Substitutions in a minibinder against an AbiEii/AbiGii family toxin

The target was a bacterial nucleotidyl transferase of the AbiEii/AbiGii toxin family.

Target sequence: MSDELDVLLSVTARLQASGIFYMVTGSMAANFYATPRMTRDIDLVVELSDADIDRVVGLFQDTYYIDPDMVQQAIRNRSMFNMIHNTLVVKVDCVVRKDTDYRREEFARRRTITLAGQSVAIVAPEDLILSKLDWARESRSQMQLDDVRNLLRSVQDLDTVYLSHWANRLELTALYRELHS

Starting binder sequence: MTYLEFMKEFHRKALEQYLRQYPGISEEEREEARRRYEALAERLAAEERAAIAAGDPNANIIAKAPAY

Co-folded model of the target and the binder:
């Protein structure tokens, strides 16, 4: 089992046990749905408020490098903070869930999977596609576009009405149409 | 402060904390930790330089939420 998978399972178990809602996203989520590629980081969306600052820091400070000031800033600005697992040296990116219509919808649609005997909350494949398109819109990252192509090819039963609806509302329709066959 | 400068300092602090928390580890374990922290920092620096070269609007932004 890779160091990255070990950290993913440890972080998500701690979040679950503390009652903090989260969603695995990014390349680790893509590896669940499609042909895996090497990924080095763990990306989470977390639902946090000011009341959670001390609890989050306390939850991780024993085995992670976590900066309390960065956590507070991320929560107040609805941005992100990083952690590094002390001994495995794996970076965990924690994005505080934004309170927009789409980000609430995305988070509500998260799925539960079983990974090494553990229940893990993961982004729905449609929302992973939308997130990668949004990231690639300005950067034109070929890696992100290839990830989208791979997801479109690999995932059965994608909700194309949902995809088209949110691609339109997020102004991604042209890019989505370019990659959708 | 650039993202590269910020992340170098972040990783330096993380390594210092690790070594302080585990003072009884062997020299071999210390050297492995230094190699791992240095490798992470070099990977992130390479990713940032590639983002800058590609004109990524998200390059050189500290602690931003991903646009995804």

All structures and effects on binding were computed, and none was tested by experiment.

With A14W, in the binder's first helix, affinity was predicted to fall below that of the starting design, which served as the reference. Ala14 had rested against target Tyr65, whereas the tryptophan variant could not be placed reliably on the target. The indole was probably too large for the available space.

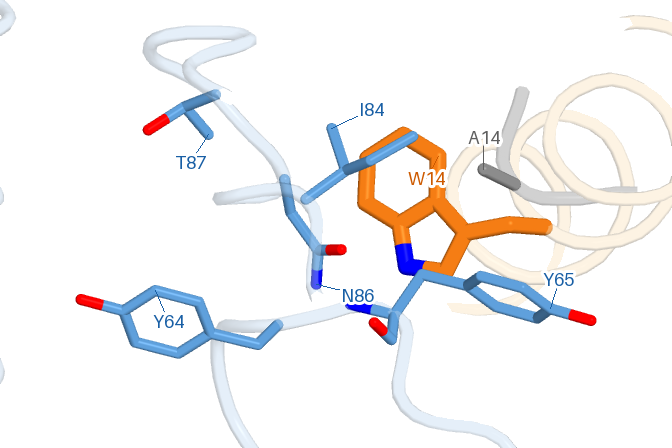
A14W overlaid on the reference pose near target Tyr64, Tyr65, Ile84, Asn86 and Thr87, with the old side chain gray, the new one orange and target residues blue. These views use one predicted model apiece and draw its polar contacts as dashes; the text counts only contacts that most of the models share.

Predicted binding after Q17L was reduced. Gln17, one helical turn further along, had also contacted target Tyr65, and its replacement left the binding mode uncertain. Leucine is similar in size but lacks the amide, which suggested that polarity mattered here.

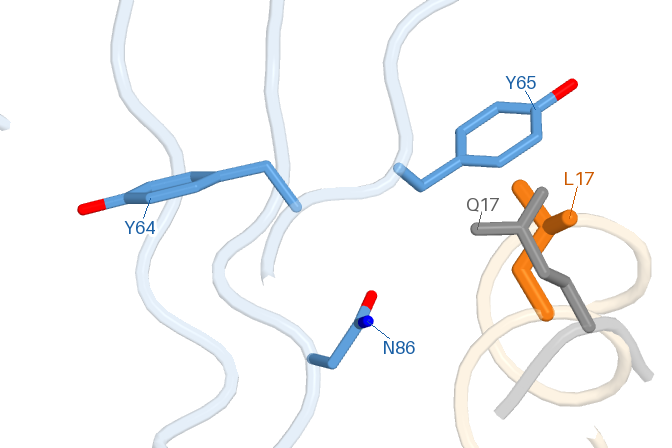
Q17L overlaid on the reference pose near target Tyr64, Tyr65 and Asn86.

The R36D substitution, in the second helix, seemed to hurt modelled binding. Arg36 had formed a salt bridge with target Asp3, hydrogen-bonded to the Leu88 backbone and lain against Val89. No dependable complex emerged with aspartate, which was presumably too short for these interactions and liable to repel Asp3.

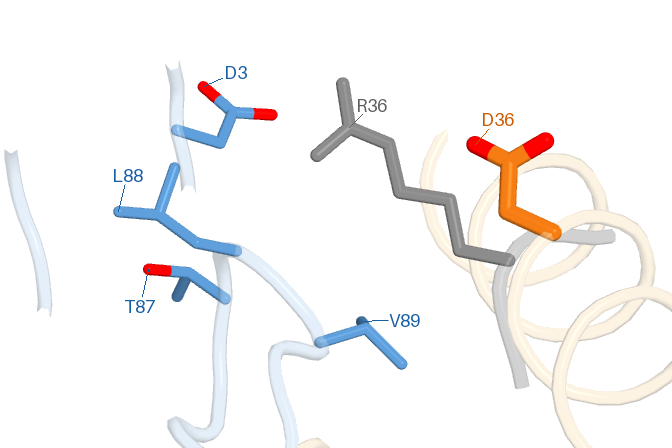
R36D overlaid on the reference pose near target Asp3, Thr87, Leu88 and Val89.

With D56L in place, the binder was predicted to underperform the reference. Asp56, in the binder's C-terminal loop, had only grazed target Trp135 and Ser139, yet the leucine variant had no well-defined placement. Such sparse contacts did not explain the loss.

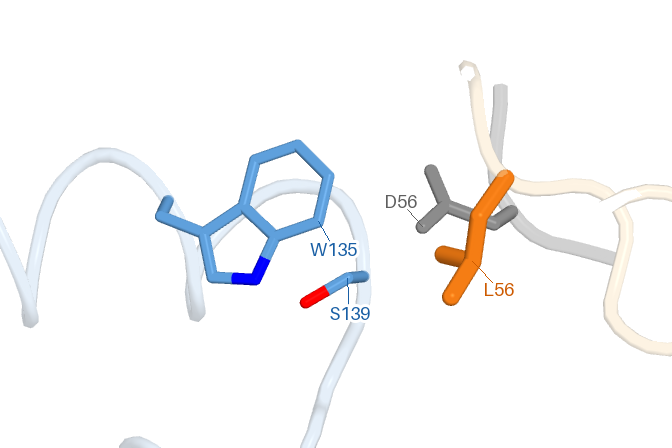
D56L beside target Trp135 and Ser139.

With F10M, affinity was expected to stay about the same. Phe10, in the first helix, had nestled among target Tyr65, Met70, Asn82 and Ile84, and methionine kept all of these but Met70. A flexible hydrophobic side chain apparently could stand in for the ring, but the reference retained phenylalanine.

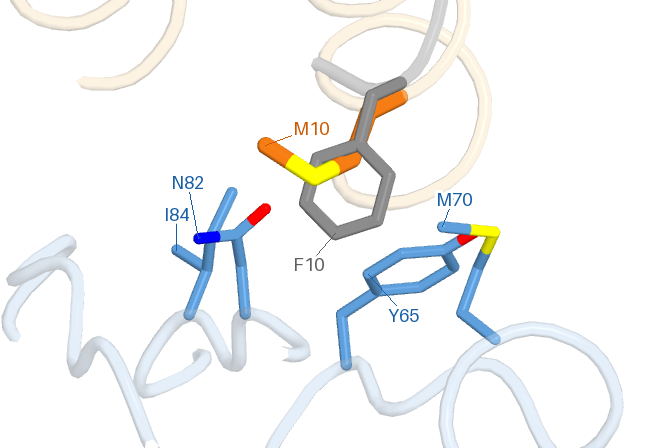
F10M among target Tyr65, Met70, Asn82 and Ile84.

Computed binding after A14L was weaker. Alanine's contact with target Tyr65 again gave way to an unresolved binding mode. Together, the leucine and tryptophan designs implied that the helix approached the target too closely here to admit a bulky residue.

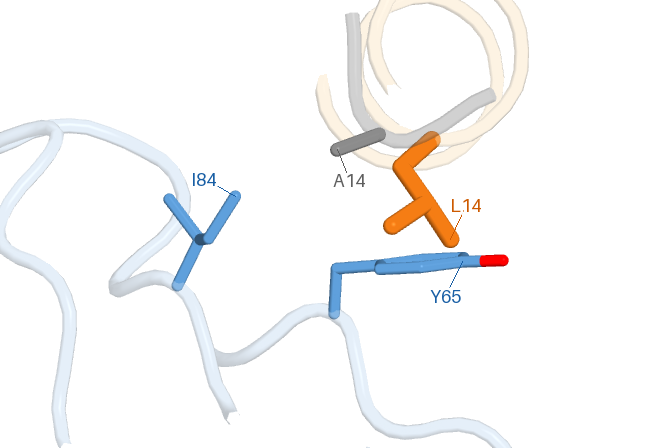
A14L overlaid on the reference pose near target Tyr65 and Ile84.

The F6Y substitution seemed to help predicted binding, and this design became the reference. Tyr6, in the first helix, preserved phenylalanine's contact with target Met70. Elsewhere, binder Pro66 met target Asp93, the backbone of binder Tyr68 hydrogen-bonded to target Lys132, and binder Arg43 no longer held its charge close to target Arg40. The added hydroxyl had no evident partner in this model, so the benefit may have been indirect.

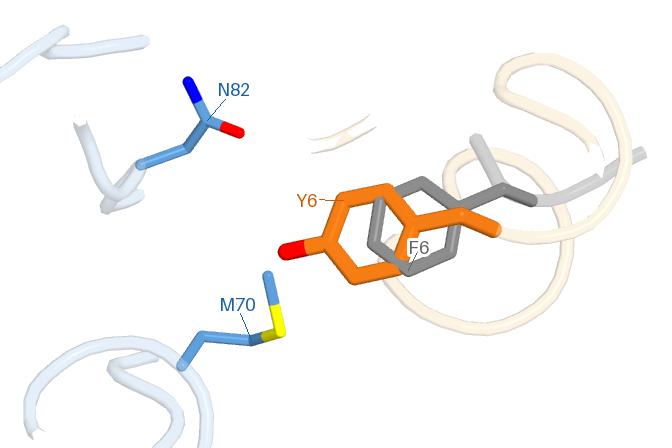
F6Y beside target Met70 and Asn82.

With A63G added, the binder was predicted to outbind the reference, and the substitution was carried forward. Both residues at this loop position only brushed target Ser79 and Met80. Binder Lys64 gained a contact with target Trp135, although binder Arg43 again approached the like charge of target Arg40. Glycine may have permitted a loop conformation less accessible to alanine.

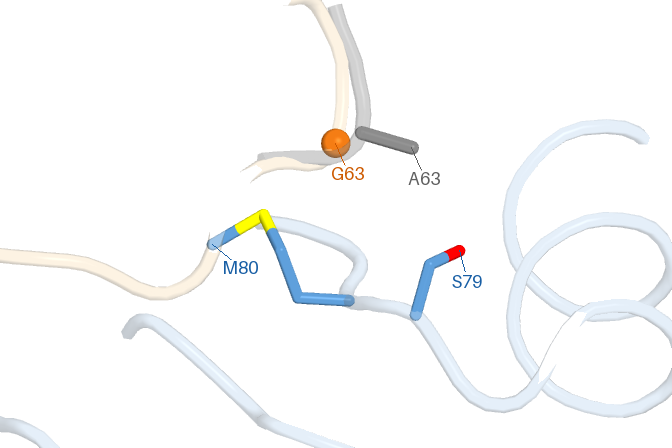
A63G beside target Ser79 and Met80.

In the case of R43M, affinity was predicted to hold steady, and the reference stood. Arg43, in the second helix, had paired with target Asp41 while lying against the positively charged Arg40. Methionine kept the Arg40 contact but gave up both attraction and repulsion, which plausibly offset each other.

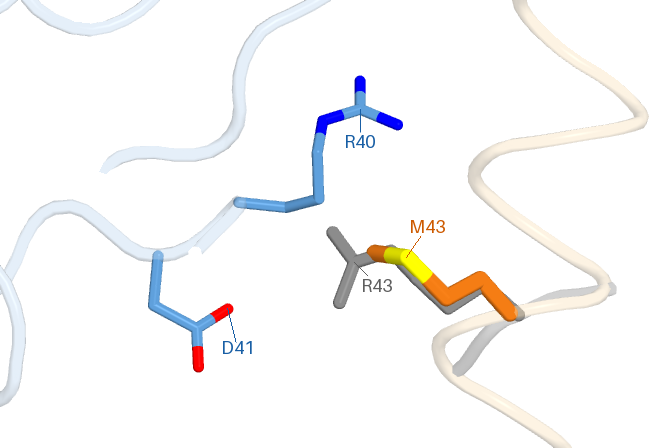
R43M beside target Arg40 and Asp41.

Modelled binding after G63D was essentially unchanged, so glycine stayed. Aspartate made only a glancing contact with target Ser79 and none with Met80. Its tolerance argued against small size alone as glycine's advantage over alanine. Glycine and aspartate are both common in turns, making backbone preference a more plausible reason.

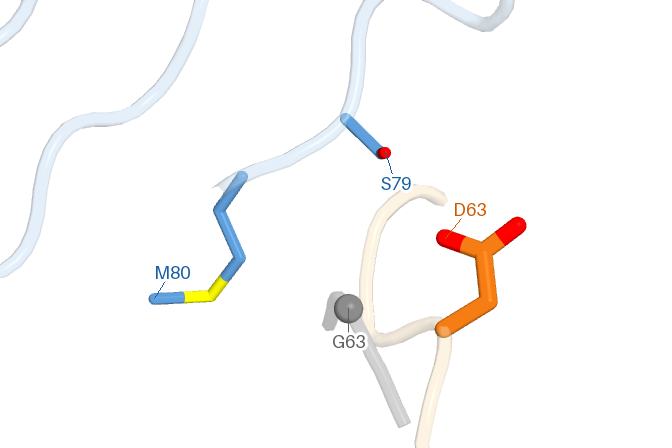
G63D beside target Ser79 and Met80.

The A67G substitution appeared to strengthen computed binding and entered the reference. Ala67, near the binder's C terminus, had leaned on target Trp135, whereas Gly67 hydrogen-bonded through its backbone to target Arg103. Binder Tyr6 also gained a hydrogen bond to target Asp67, while binder Pro57 and Asn58 lost contacts. A more flexible tail may have traded some packing for better polar interactions.

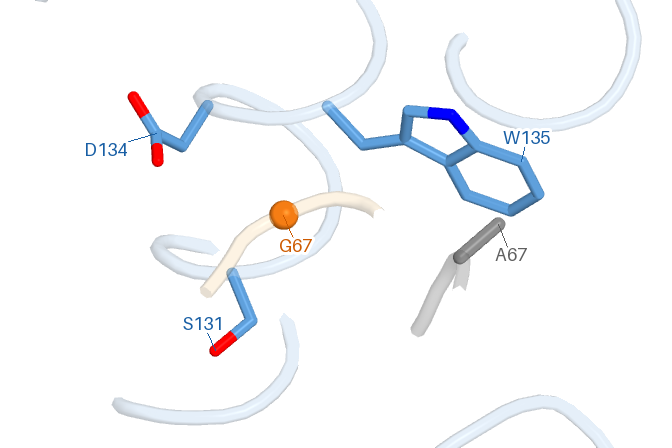
A67G near target Ser131, Asp134 and Trp135, with the previous binder overlaid on the new pose.

With K64Y in place, the binder was predicted to match the reference, and lysine was retained. In this background, Lys64 only skimmed target Met80, and tyrosine added just a marginal contact with Glu138. The ring apparently found little surface to bury.

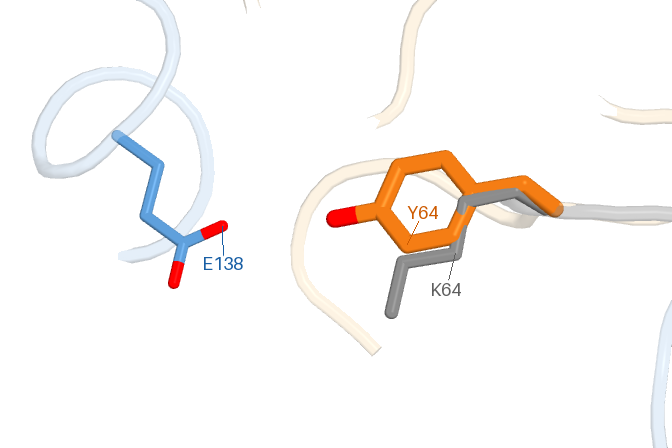
K64Y beside target Glu138.

With P57N, affinity was expected to decrease, and the substitution was dropped. Pro57 had scarcely reached target Glu138, and asparagine hydrogen-bonded to that residue's backbone. However, the hydrogen bonds from binder Tyr6 to target Asp67 and between the backbones of binder Gly63 and target Met80 disappeared, as did the contact of binder Ile62 with target Met70. Proline's rigidity may have organized the loop in a way that the new contacts could not replace.

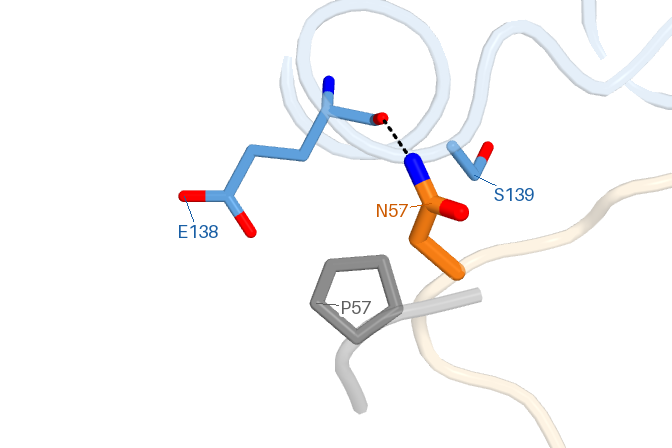
P57N beside target Glu138 and Ser139.

Predicted binding after L44T was improved, giving a new reference. Threonine, like leucine, lay against target Lys91 from the second helix. Binder Leu40 now reached Lys91 too, binder Tyr3 hydrogen-bonded to target Asn82, and binder Phe10 met target Asp67, although binder Asn58 lost a hydrogen bond to target Glu138. The smaller, more polar residue may have suited the lysine and let both helices settle against the target.

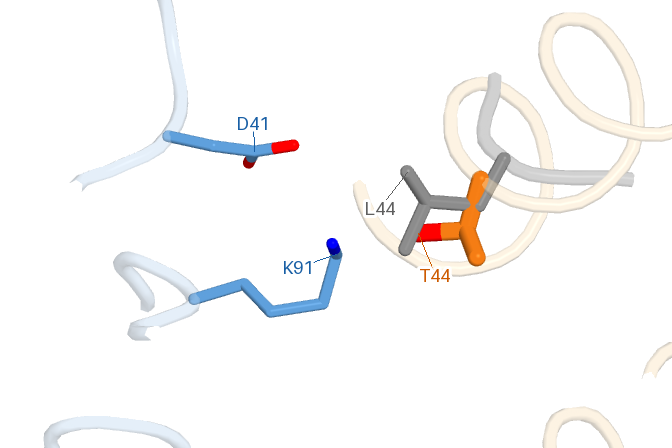
L44T beside target Asp41 and Lys91.

The K64Y substitution, repeated with Thr44 present, seemed to do little for predicted binding and was not kept. Where lysine had grazed target Met80, tyrosine now hydrogen-bonded to Glu138. That gain was perhaps cancelled as binder Asp56 lost its hydrogen bond to target Trp135 and binder Pro57 its contact with Glu138.

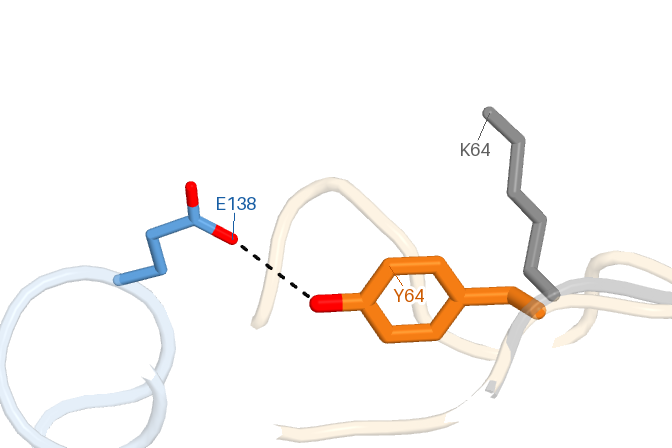
K64Y in the Thr44 background, beside target Glu138.

The best design combined F6Y, L44T, A63G and A67G. It was predicted to bind far better than the starting design, with a confidently modelled interface.

Final binder sequence: MTYLEYMKEFHRKALEQYLRQYPGISEEEREEARRRYEALAERTAAEERAAIAAGDPNANIIGKAPGY

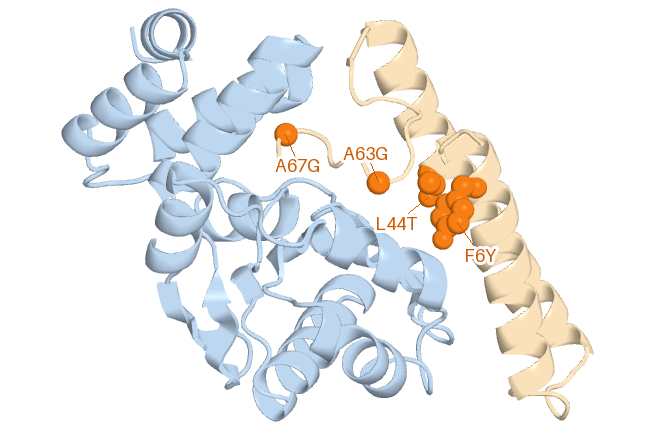
The final complex, with the target pale blue, the binder pale orange and the F6Y, L44T, A63G and A67G sites as orange spheres.

Overall, the predictions favored two helices covering target Tyr65, Met70 and the stretch from Asn82 to Lys91. On the binder's first helix, they favored a tyrosine at position 6 able to reach target Asp67, a large hydrophobic residue at 10, a small one at 14 and glutamine at 17, which in the final model hydrogen-bonded to the backbone of target Tyr64. On the second, they favored arginine at 36 opposite target Asp3, and threonine over leucine at 44. Binder Tyr37 and Leu40 covered target Ile84 and Val89, and binder Tyr68 lay against Val45, Val95 and Arg103, though these positions were never varied.

In the binder's loop, the predictions favored Asp56, Pro57, glycine or aspartate at 63 and glycine at 67, with backbone hydrogen bonds to target Met80 and Arg103. Positions 43 and 64 tolerated the alternatives tried. The predictions disfavored bulk at 14, a negative charge at 36, leucine in place of the polar residues at 17 and 56, and giving up Pro57 for a local hydrogen bond.